Nanobody substitutions against a Caldilineaceae DUF2442 domain-containing protein

The starting nanobody lay with its CDR3 backbone paired along a loop of the target, a DUF2442 domain-containing protein from Caldilineaceae. All structures and outcomes here were computed, by evaluating predicted interfaces, rather than measured. Numbering is sequential along each chain, not by an antibody scheme.

Target: MDRLLHPSSADIAGGYHTADPLTWPPEFVLAVTAVEHVAAHRLRLTFSDGYAREIDFEPFLTSSVHPQIRQFLDLENFLDFRLEDGDLVWGEYELCFAIADLYTGQL

Starting nanobody: QVQLVESGGGLVRPGGSLRLSCAASGSISGILVMGWYRQAPGKQRELVARIDDSGETEYADSVKGRFTISRDNAKNAVYLQMNSLKPEDTAVYYCNAIRLMKQLLLYWGQGTQVTVSS

Structure prediction before any mutation:
């Protein structure tokens, strides 16, 4: 992580703008750059490559027996998400997902 | 490190065709997705086409029916056949790749200019 660029959301949205023809842009860790609530427990995520995917979180939430996860079945709790350093996070990281799982939609 | 090298850009008249190529350097594994994005002056970068390692594709609405993406997994290469080109297709076209390691790693090429003009 530390040896890779971790650009801010603004940097990611604008792409790599400082590329000299004699240099290639460094590799980036893929990140979530935007999140939009669609309906119920469905969110539309945009990633740092510009790709977007709609994800239904309800199956994951209903399959859990852990109260700290199940609290997010309540829509008020579910909609209190945030982006933190390119990760989609709830609470004190009680609910979060690997970027690869979000990107592929395989929760 | 993975480097993406584009080729095939140029100047073409409206209605013409171009074929873009992009290959990842080195012998590498784990390339999940390859694709093409474009950016015209004063505009945000936009998806043109993408293809995953199973051959599933996605296209921007503005290019459907005119552009075809294809992939050679053995060469880690991606191609964009662009037919029926229009002046609004004028942009710098960037190859990209998503590699699955411990994390998803995003790579961009340096870009190749496509100009559609009479």
């Amino acid at each position: 992580m530390d040896r890779l660029l971790h650009p801010s959301s603004a940097d990611i949205a604008g792409g790599y703008h400082t590329a000299d023809p004699l240099t290639w842009p460094p590799e980036f860790v893929l990140a979530v750059t935007a999140v939009e609530h669609v309906a119920a427990h469905r969110l539309r995520l945009t990633f740092s490559d510009g790709y977007a995917r709609e994800i239904d979180f309800e199956p994951f939430l209903t399959s859990s027996v852990h109260p700290q996860i199940r609290q997010f079945l309540d829509l008020e709790n579910f909609l209190d998400f945030r982006l933190e350093d390119g990760d989609l996070v709830w609470g004190e990281y009680e609910l979060c997902f690997a970027i690869a799982d979000l990107y592929t939609g395989q929760l | 490190q993975v480097q993406l090298v584009e080729s095939g850009g140029g100047l073409v008249r409206p209605g013409g065709s171009l074929r873009l190529s992009c290959a990842a350097s080195g012998s590498i594994s784990g390339i999940l997705v390859m694709g093409w994005y474009r950016q015209a002056p004063g505009k945000q970068r936009e998806l043109v086409a993408r293809i995953d390692d199973s051959g599933e594709t996605e296209y921007a609405d503005s290019v459907k029916g005119r552009f075809t993406i294809s992939r050679d997994n053995a060469k880690n290469a991606v191609y964009l056949q662009m037919n029926s080109l229009k002046p609004e297709d004028t942009a710098v076209y960037y190859c990209n790749a998503i590699r699955l390691m411990k994390q998803l790693l995003l790579y961009w090429g340096q870009g190749t200019q496509v100009t559609v003009s009479s």

Binder Leu104 and Leu106 made backbone hydrogen bonds to target Leu30 and Phe28, respectively. The Leu104 side chain nestled among target Leu30, Ile99, Ala100 and Tyr103. From CDR2, Arg50 formed a salt bridge with target Asp49 and a hydrogen bond to target Tyr103, while framework Tyr37 and Trp108 also met that aspartate.

1. I98V+Y107V raised predicted affinity and was kept. In CDR3, Val98 still touched target Tyr103 but no longer Asp49. Val107 gave up the tyrosine's hydrogen bond to target Glu27 and rested against Pro25. Glu27 instead gained a salt bridge with binder Arg99 and contact with binder Leu105. That exchange may explain the gain, though neither substitution was tested alone.

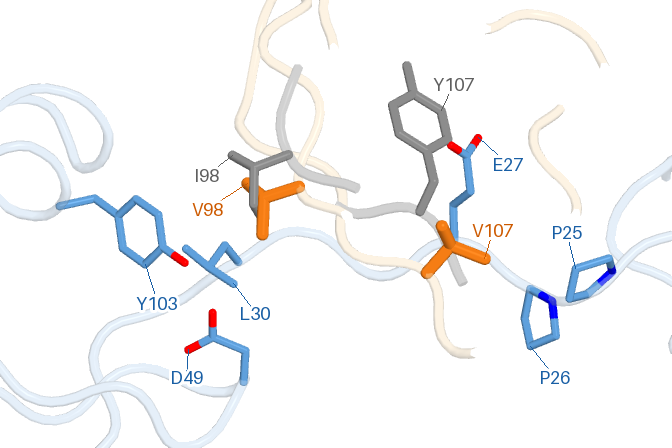
I98V+Y107V near target Pro25, Glu27, Asp49 and Tyr103, with old side chains gray, new ones orange and target residues blue. The close-ups each come from a single predicted structure, whose polar contacts are dashed; the discussion ignores those that don't recur across predictions.

2. With L106A, predicted affinity rose again, and the alanine was carried forward. It preserved the backbone bond to target Phe28 and packed against Phe28 and Leu30, where leucine had met Leu30 and Asp49. Binder Val98 also reached target Leu30. A small side chain probably let CDR3 settle without pressing hydrocarbon against a carboxylate.

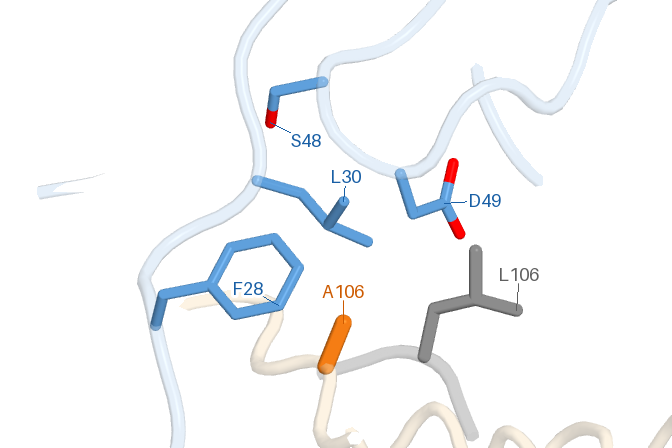
L106A beside target Phe28, Leu30 and Asp49.

3. L100Y+L105V sharply lowered predicted affinity relative to the best design so far. Binder Leu100 had grazed target Ala100, and Leu105 had covered target Glu27 and Val29. The variant could not be placed reliably, so crowding by tyrosine and lost reach with valine are only possibilities.

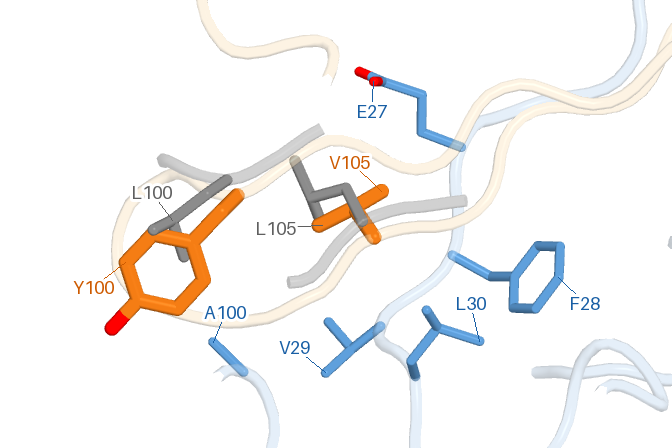
L100Y+L105V overlaid on the earlier pose, near target Glu27, Val29 and Ala100.

4. Predicted affinity fell steeply with L104F+V107Y, and no dependable pose emerged. Binder Val107 had been touching target Glu27, but the starting design had accommodated tyrosine there. Suspicion therefore falls more on phenylalanine, perhaps too bulky for the leucine's site between target Leu30 and the helix.

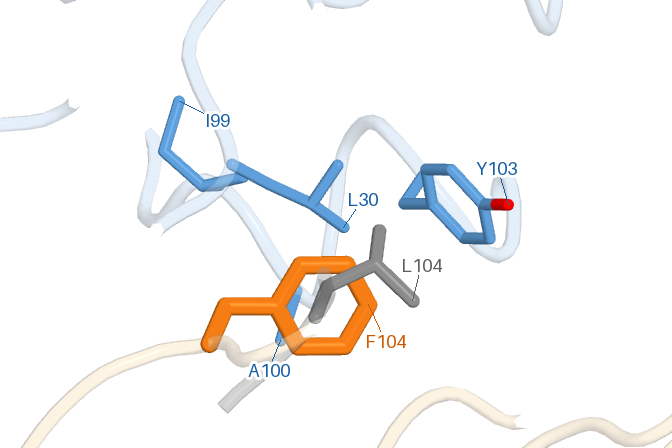
L104F among target Leu30, Ile99, Ala100 and Tyr103.

5. L104V alone caused a large fall in predicted affinity. Valine retained the backbone bond and contacts with target Leu30, Ile99 and Ala100, but lost Tyr103. Being hydrophobic was apparently insufficient without leucine's reach to that ring.

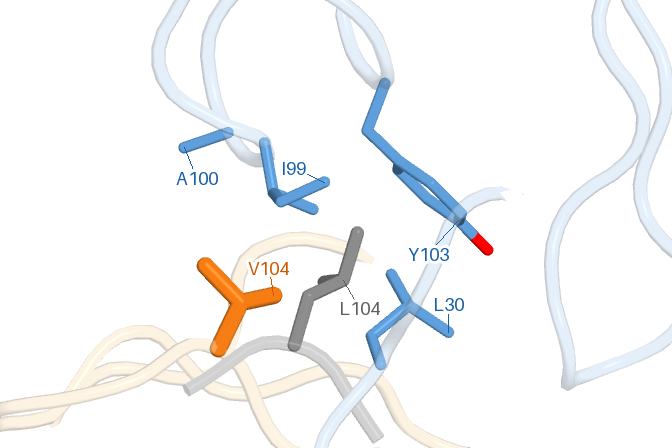
L104V among target Leu30, Ile99, Ala100 and Tyr103.

6. After N96V+V98D, predicted affinity dropped heavily, leaving the pose uncertain. Binder Asn96 had only brushed target Asp49, whereas Val98 had lain against target Leu30 and Tyr103. Burying an aspartate on that hydrophobic surface, near another acid, would plausibly be costly.

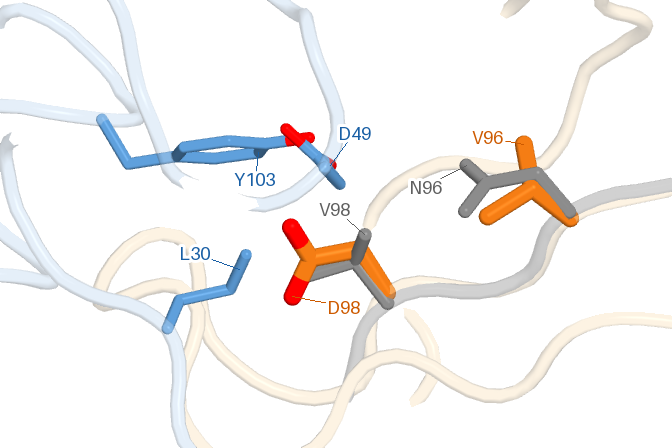
N96V+V98D overlaid on the earlier pose, near target Leu30, Asp49 and Tyr103.

7. R99S+L104V sent predicted affinity far down. It removed the binder's salt bridge to target Glu27 and shortened the leucine facing the target helix. L104V alone had retained a credible pose and this pair did not, suggesting an additional cost from losing arginine.

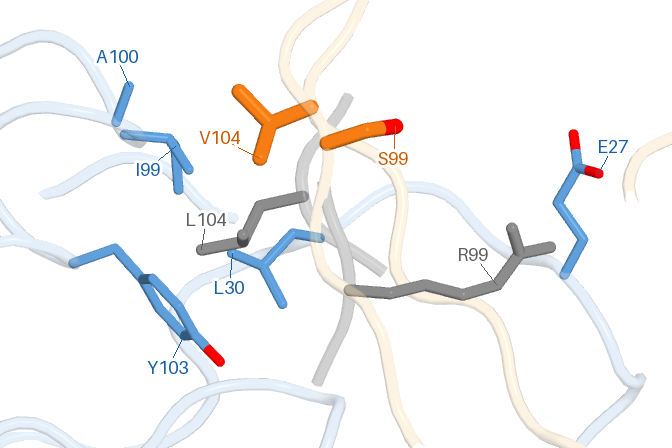
R99S+L104V with target Glu27, Leu30 and Tyr103.

8. Predicted affinity fell with Q103E+A106L. Binder Glu103 touched target Val29 just as glutamine had. Leu106 kept its backbone bond but traded packing against target Phe28 for Asp49. Reversing step 2 is a likely cause, although the added charge may have contributed.

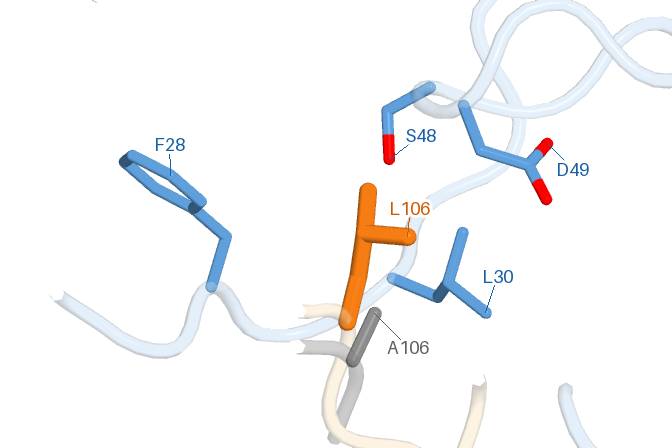
A106L beside target Phe28, Leu30 and Asp49.

9. I28T+E56I raised predicted affinity and became the best design so far. Neither binder position, in CDR1 and CDR2 respectively, touched the target consistently before or after, and framework Gln110 lost its contact with target Trp24. The contacts do not explain this gain.

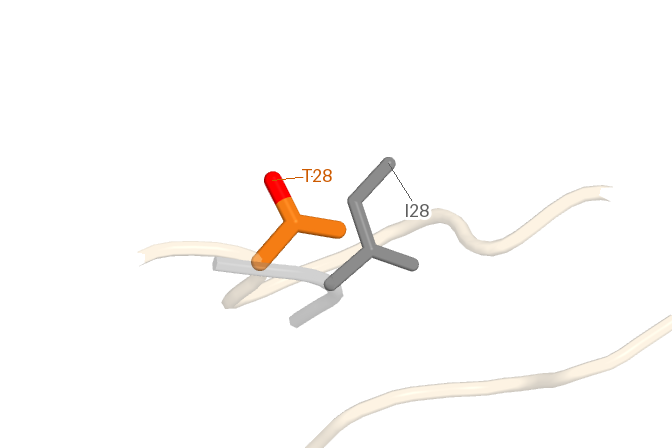
I28T, with no target residue close enough to draw.

10. R50K+V98W brought a steep fall in predicted affinity and no trustworthy pose. Binder Arg50 had been hydrogen bonding to target Tyr51 and Tyr103, an arrangement lysine might struggle to reproduce despite its matching charge. Tryptophan may also have overfilled the valine's space against target Leu30 and Tyr103.

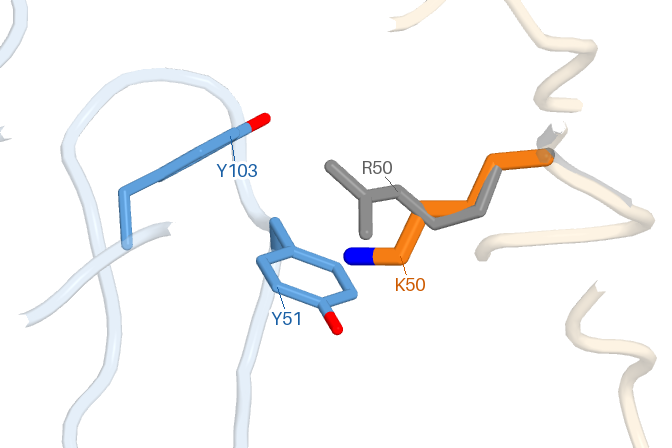
R50K overlaid on the earlier pose, beside target Tyr51 and Tyr103.

11. With L104R, predicted affinity plunged. The binder could not be placed with confidence, but a long, charged side chain presumably suited the site poorly, since leucine had been surrounded by the largely nonpolar target residues Leu30, Ile99, Ala100 and Tyr103.

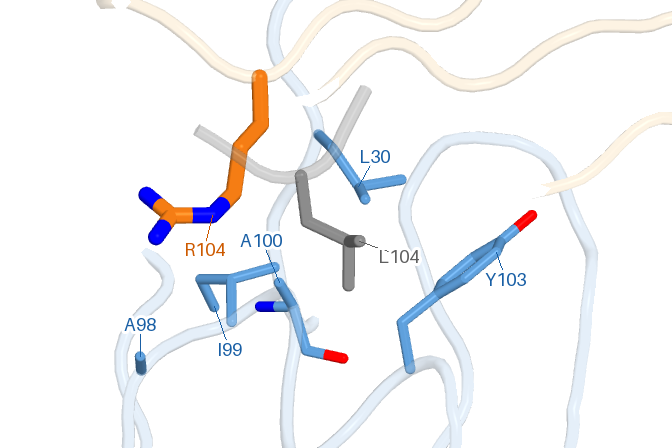
L104R among target Leu30, Ile99, Ala100 and Tyr103.

12. Predicted affinity rose with M101A+K102S, and both substitutions were kept. Neither the old nor the new CDR3 residues made lasting target contacts, although binder Gln110 regained target Trp24. Smaller side chains might favor the loop's bound shape, but the contacts offer no direct explanation.

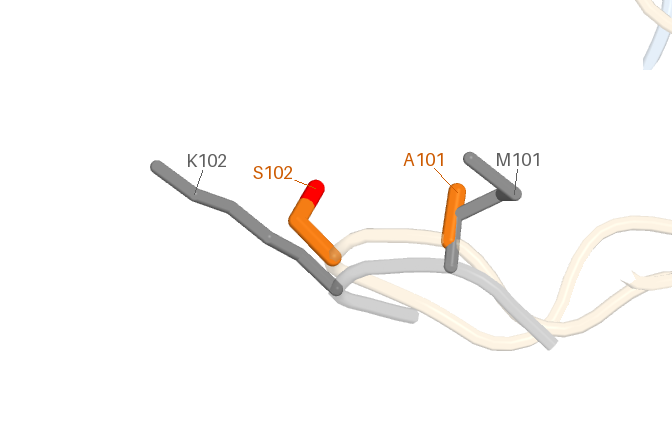
M101A+K102S, with no target residue close enough to draw.

13. E58L+L105I lowered predicted affinity greatly. In CDR2, Leu58 lost the glutamate's hydrogen bond to target Tyr51 and scarcely reached the ring. Binder Ile105 held target Glu27 but lost Val29. The nanobody also shifted, so that target Trp24 met binder Arg45 and Trp108 instead of Gln3 and Val5. Either substitution could have been responsible.

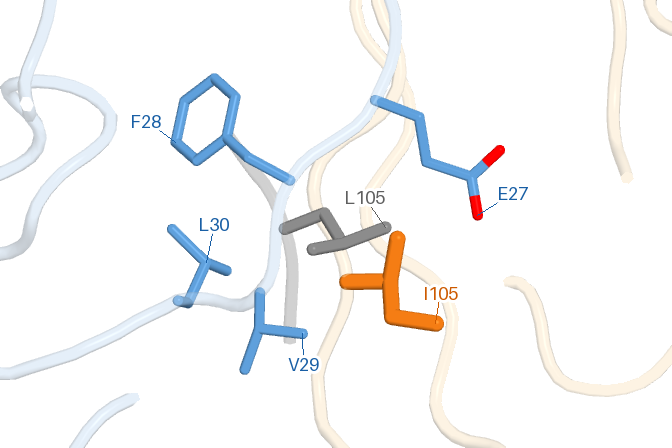
L105I beside target Glu27 and Val29.

14. A large fall in predicted affinity followed L32E+R99L, with the pose unresolved. Leu32 in CDR1 had only skimmed target Thr104, so losing the salt bridge from binder Arg99 to target Glu27 seems the likelier cause.

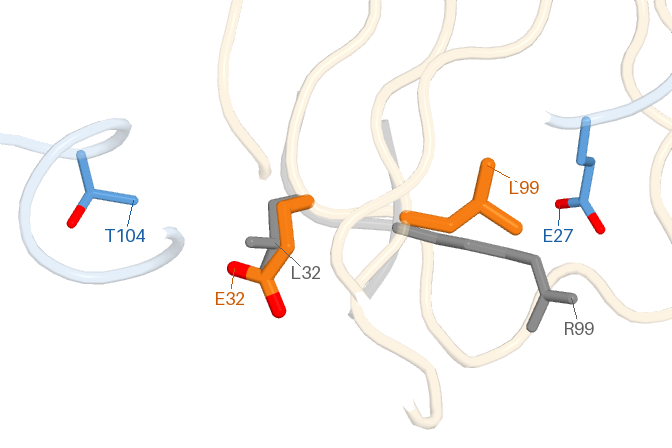
L32E+R99L overlaid on the earlier pose, near target Glu27 and Thr104.

15. Predicted affinity fell sharply with R50Y+V107K, which gave no reliable pose. Lysine might have been expected to suit target Glu27, which binder Val107 had touched. However, the pair also removed the arginine bonded to target Tyr51 and Tyr103, a loss shared with step 10.

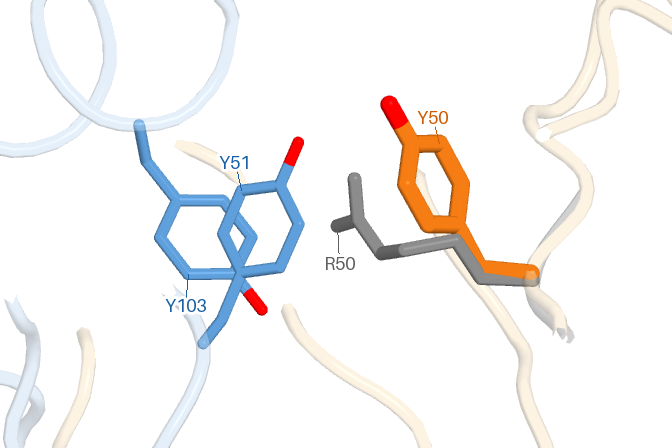
R50Y overlaid on the earlier pose, beside target Tyr51 and Tyr103.

16. L32A+A106V cut predicted affinity severely. Binder Ala32 lost the glancing contact with target Thr104. Val106 kept the alanine's contacts and added target Asp49, as leucine had. Binder Val98 lost target Leu30, and binder Arg50 sat near the like charge of target Arg53. Even modest bulk at position 106 may have disturbed the fit, though it was not tested separately.

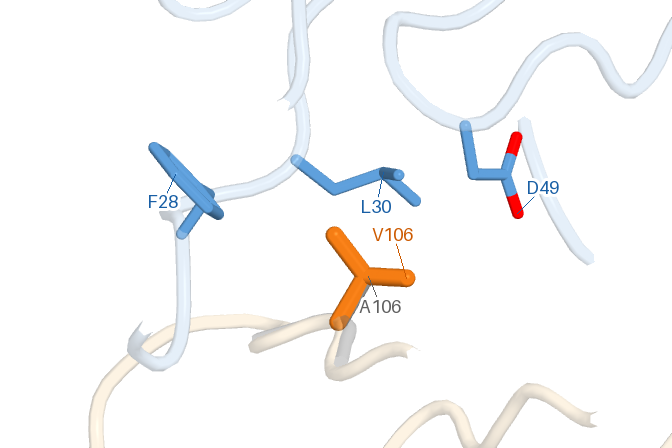
A106V near target Phe28, Leu30 and Asp49, with the old binder overlaid on the new pose.

17. S54N left predicted affinity essentially unchanged and was not kept. Neither serine nor asparagine at this CDR2 position engaged the target steadily, and a new contact between binder Gln110 and target Pro25 brought no evident benefit.

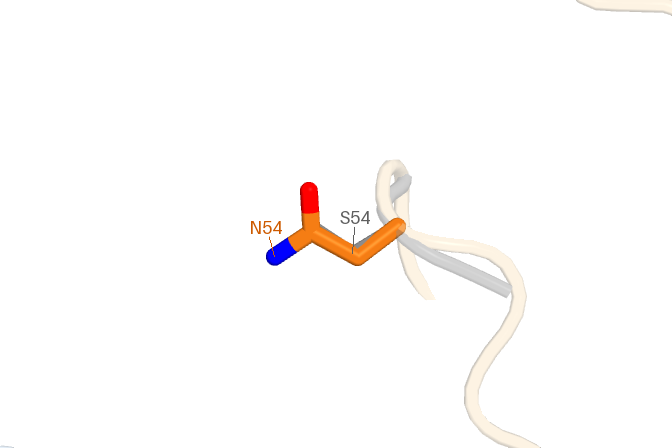
S54N, with no target residue close enough to draw.

18. With R99N alone, predicted affinity fell a long way, and no convincing pose remained. Short, neutral asparagine cannot replace the salt bridge to target Glu27. This isolated the importance of binder Arg99, which steps 7 and 14 had suggested.

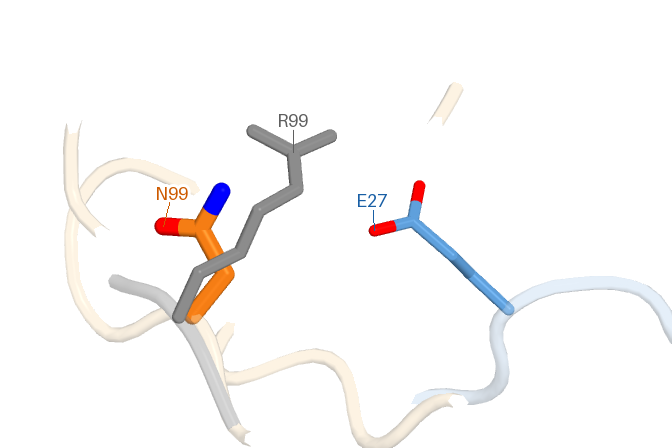
R99N overlaid on the earlier pose, beside target Glu27.

The best design overall came from step 12 and carried I28T+E56I+I98V+M101A+K102S+L106A+Y107V. Its predicted affinity was far above the starting design's, and its interface was confidently modelled.

Final nanobody: QVQLVESGGGLVRPGGSLRLSCAASGSTSGILVMGWYRQAPGKQRELVARIDDSGITEYADSVKGRFTISRDNAKNAVYLQMNSLKPEDTAVYYCNAVRLASQLLAVWGQGTQVTVSS

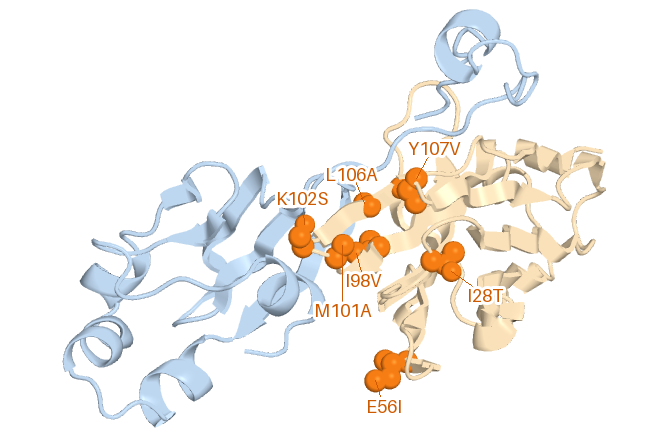
The final complex, with the target pale blue, the binder pale orange and side chains that differ from the start as orange spheres.

Against this target, the predictions favor a CDR3 whose positions 104 and 106 pair with the backbone of target Leu30 and Phe28. They favor leucine at binder 104 to reach the helix, alanine at 106, and arginine at 99 to meet target Glu27. Compact valines at binder 98 and 107, Leu105 over target Val29, and hydrogen bonds from binder Arg50 and Glu58 to target Tyr51 also appear favorable, although that evidence comes from paired substitutions.

The predictions argue against shortening, enlarging or charging binder Leu104, adding bulk at 106 beside target Asp49, or removing binder Arg99. Less certainly, they disfavor an acid or a large ring at binder 98. Positions without steady target contact remain worth exploring, since two such pairs raised predicted affinity.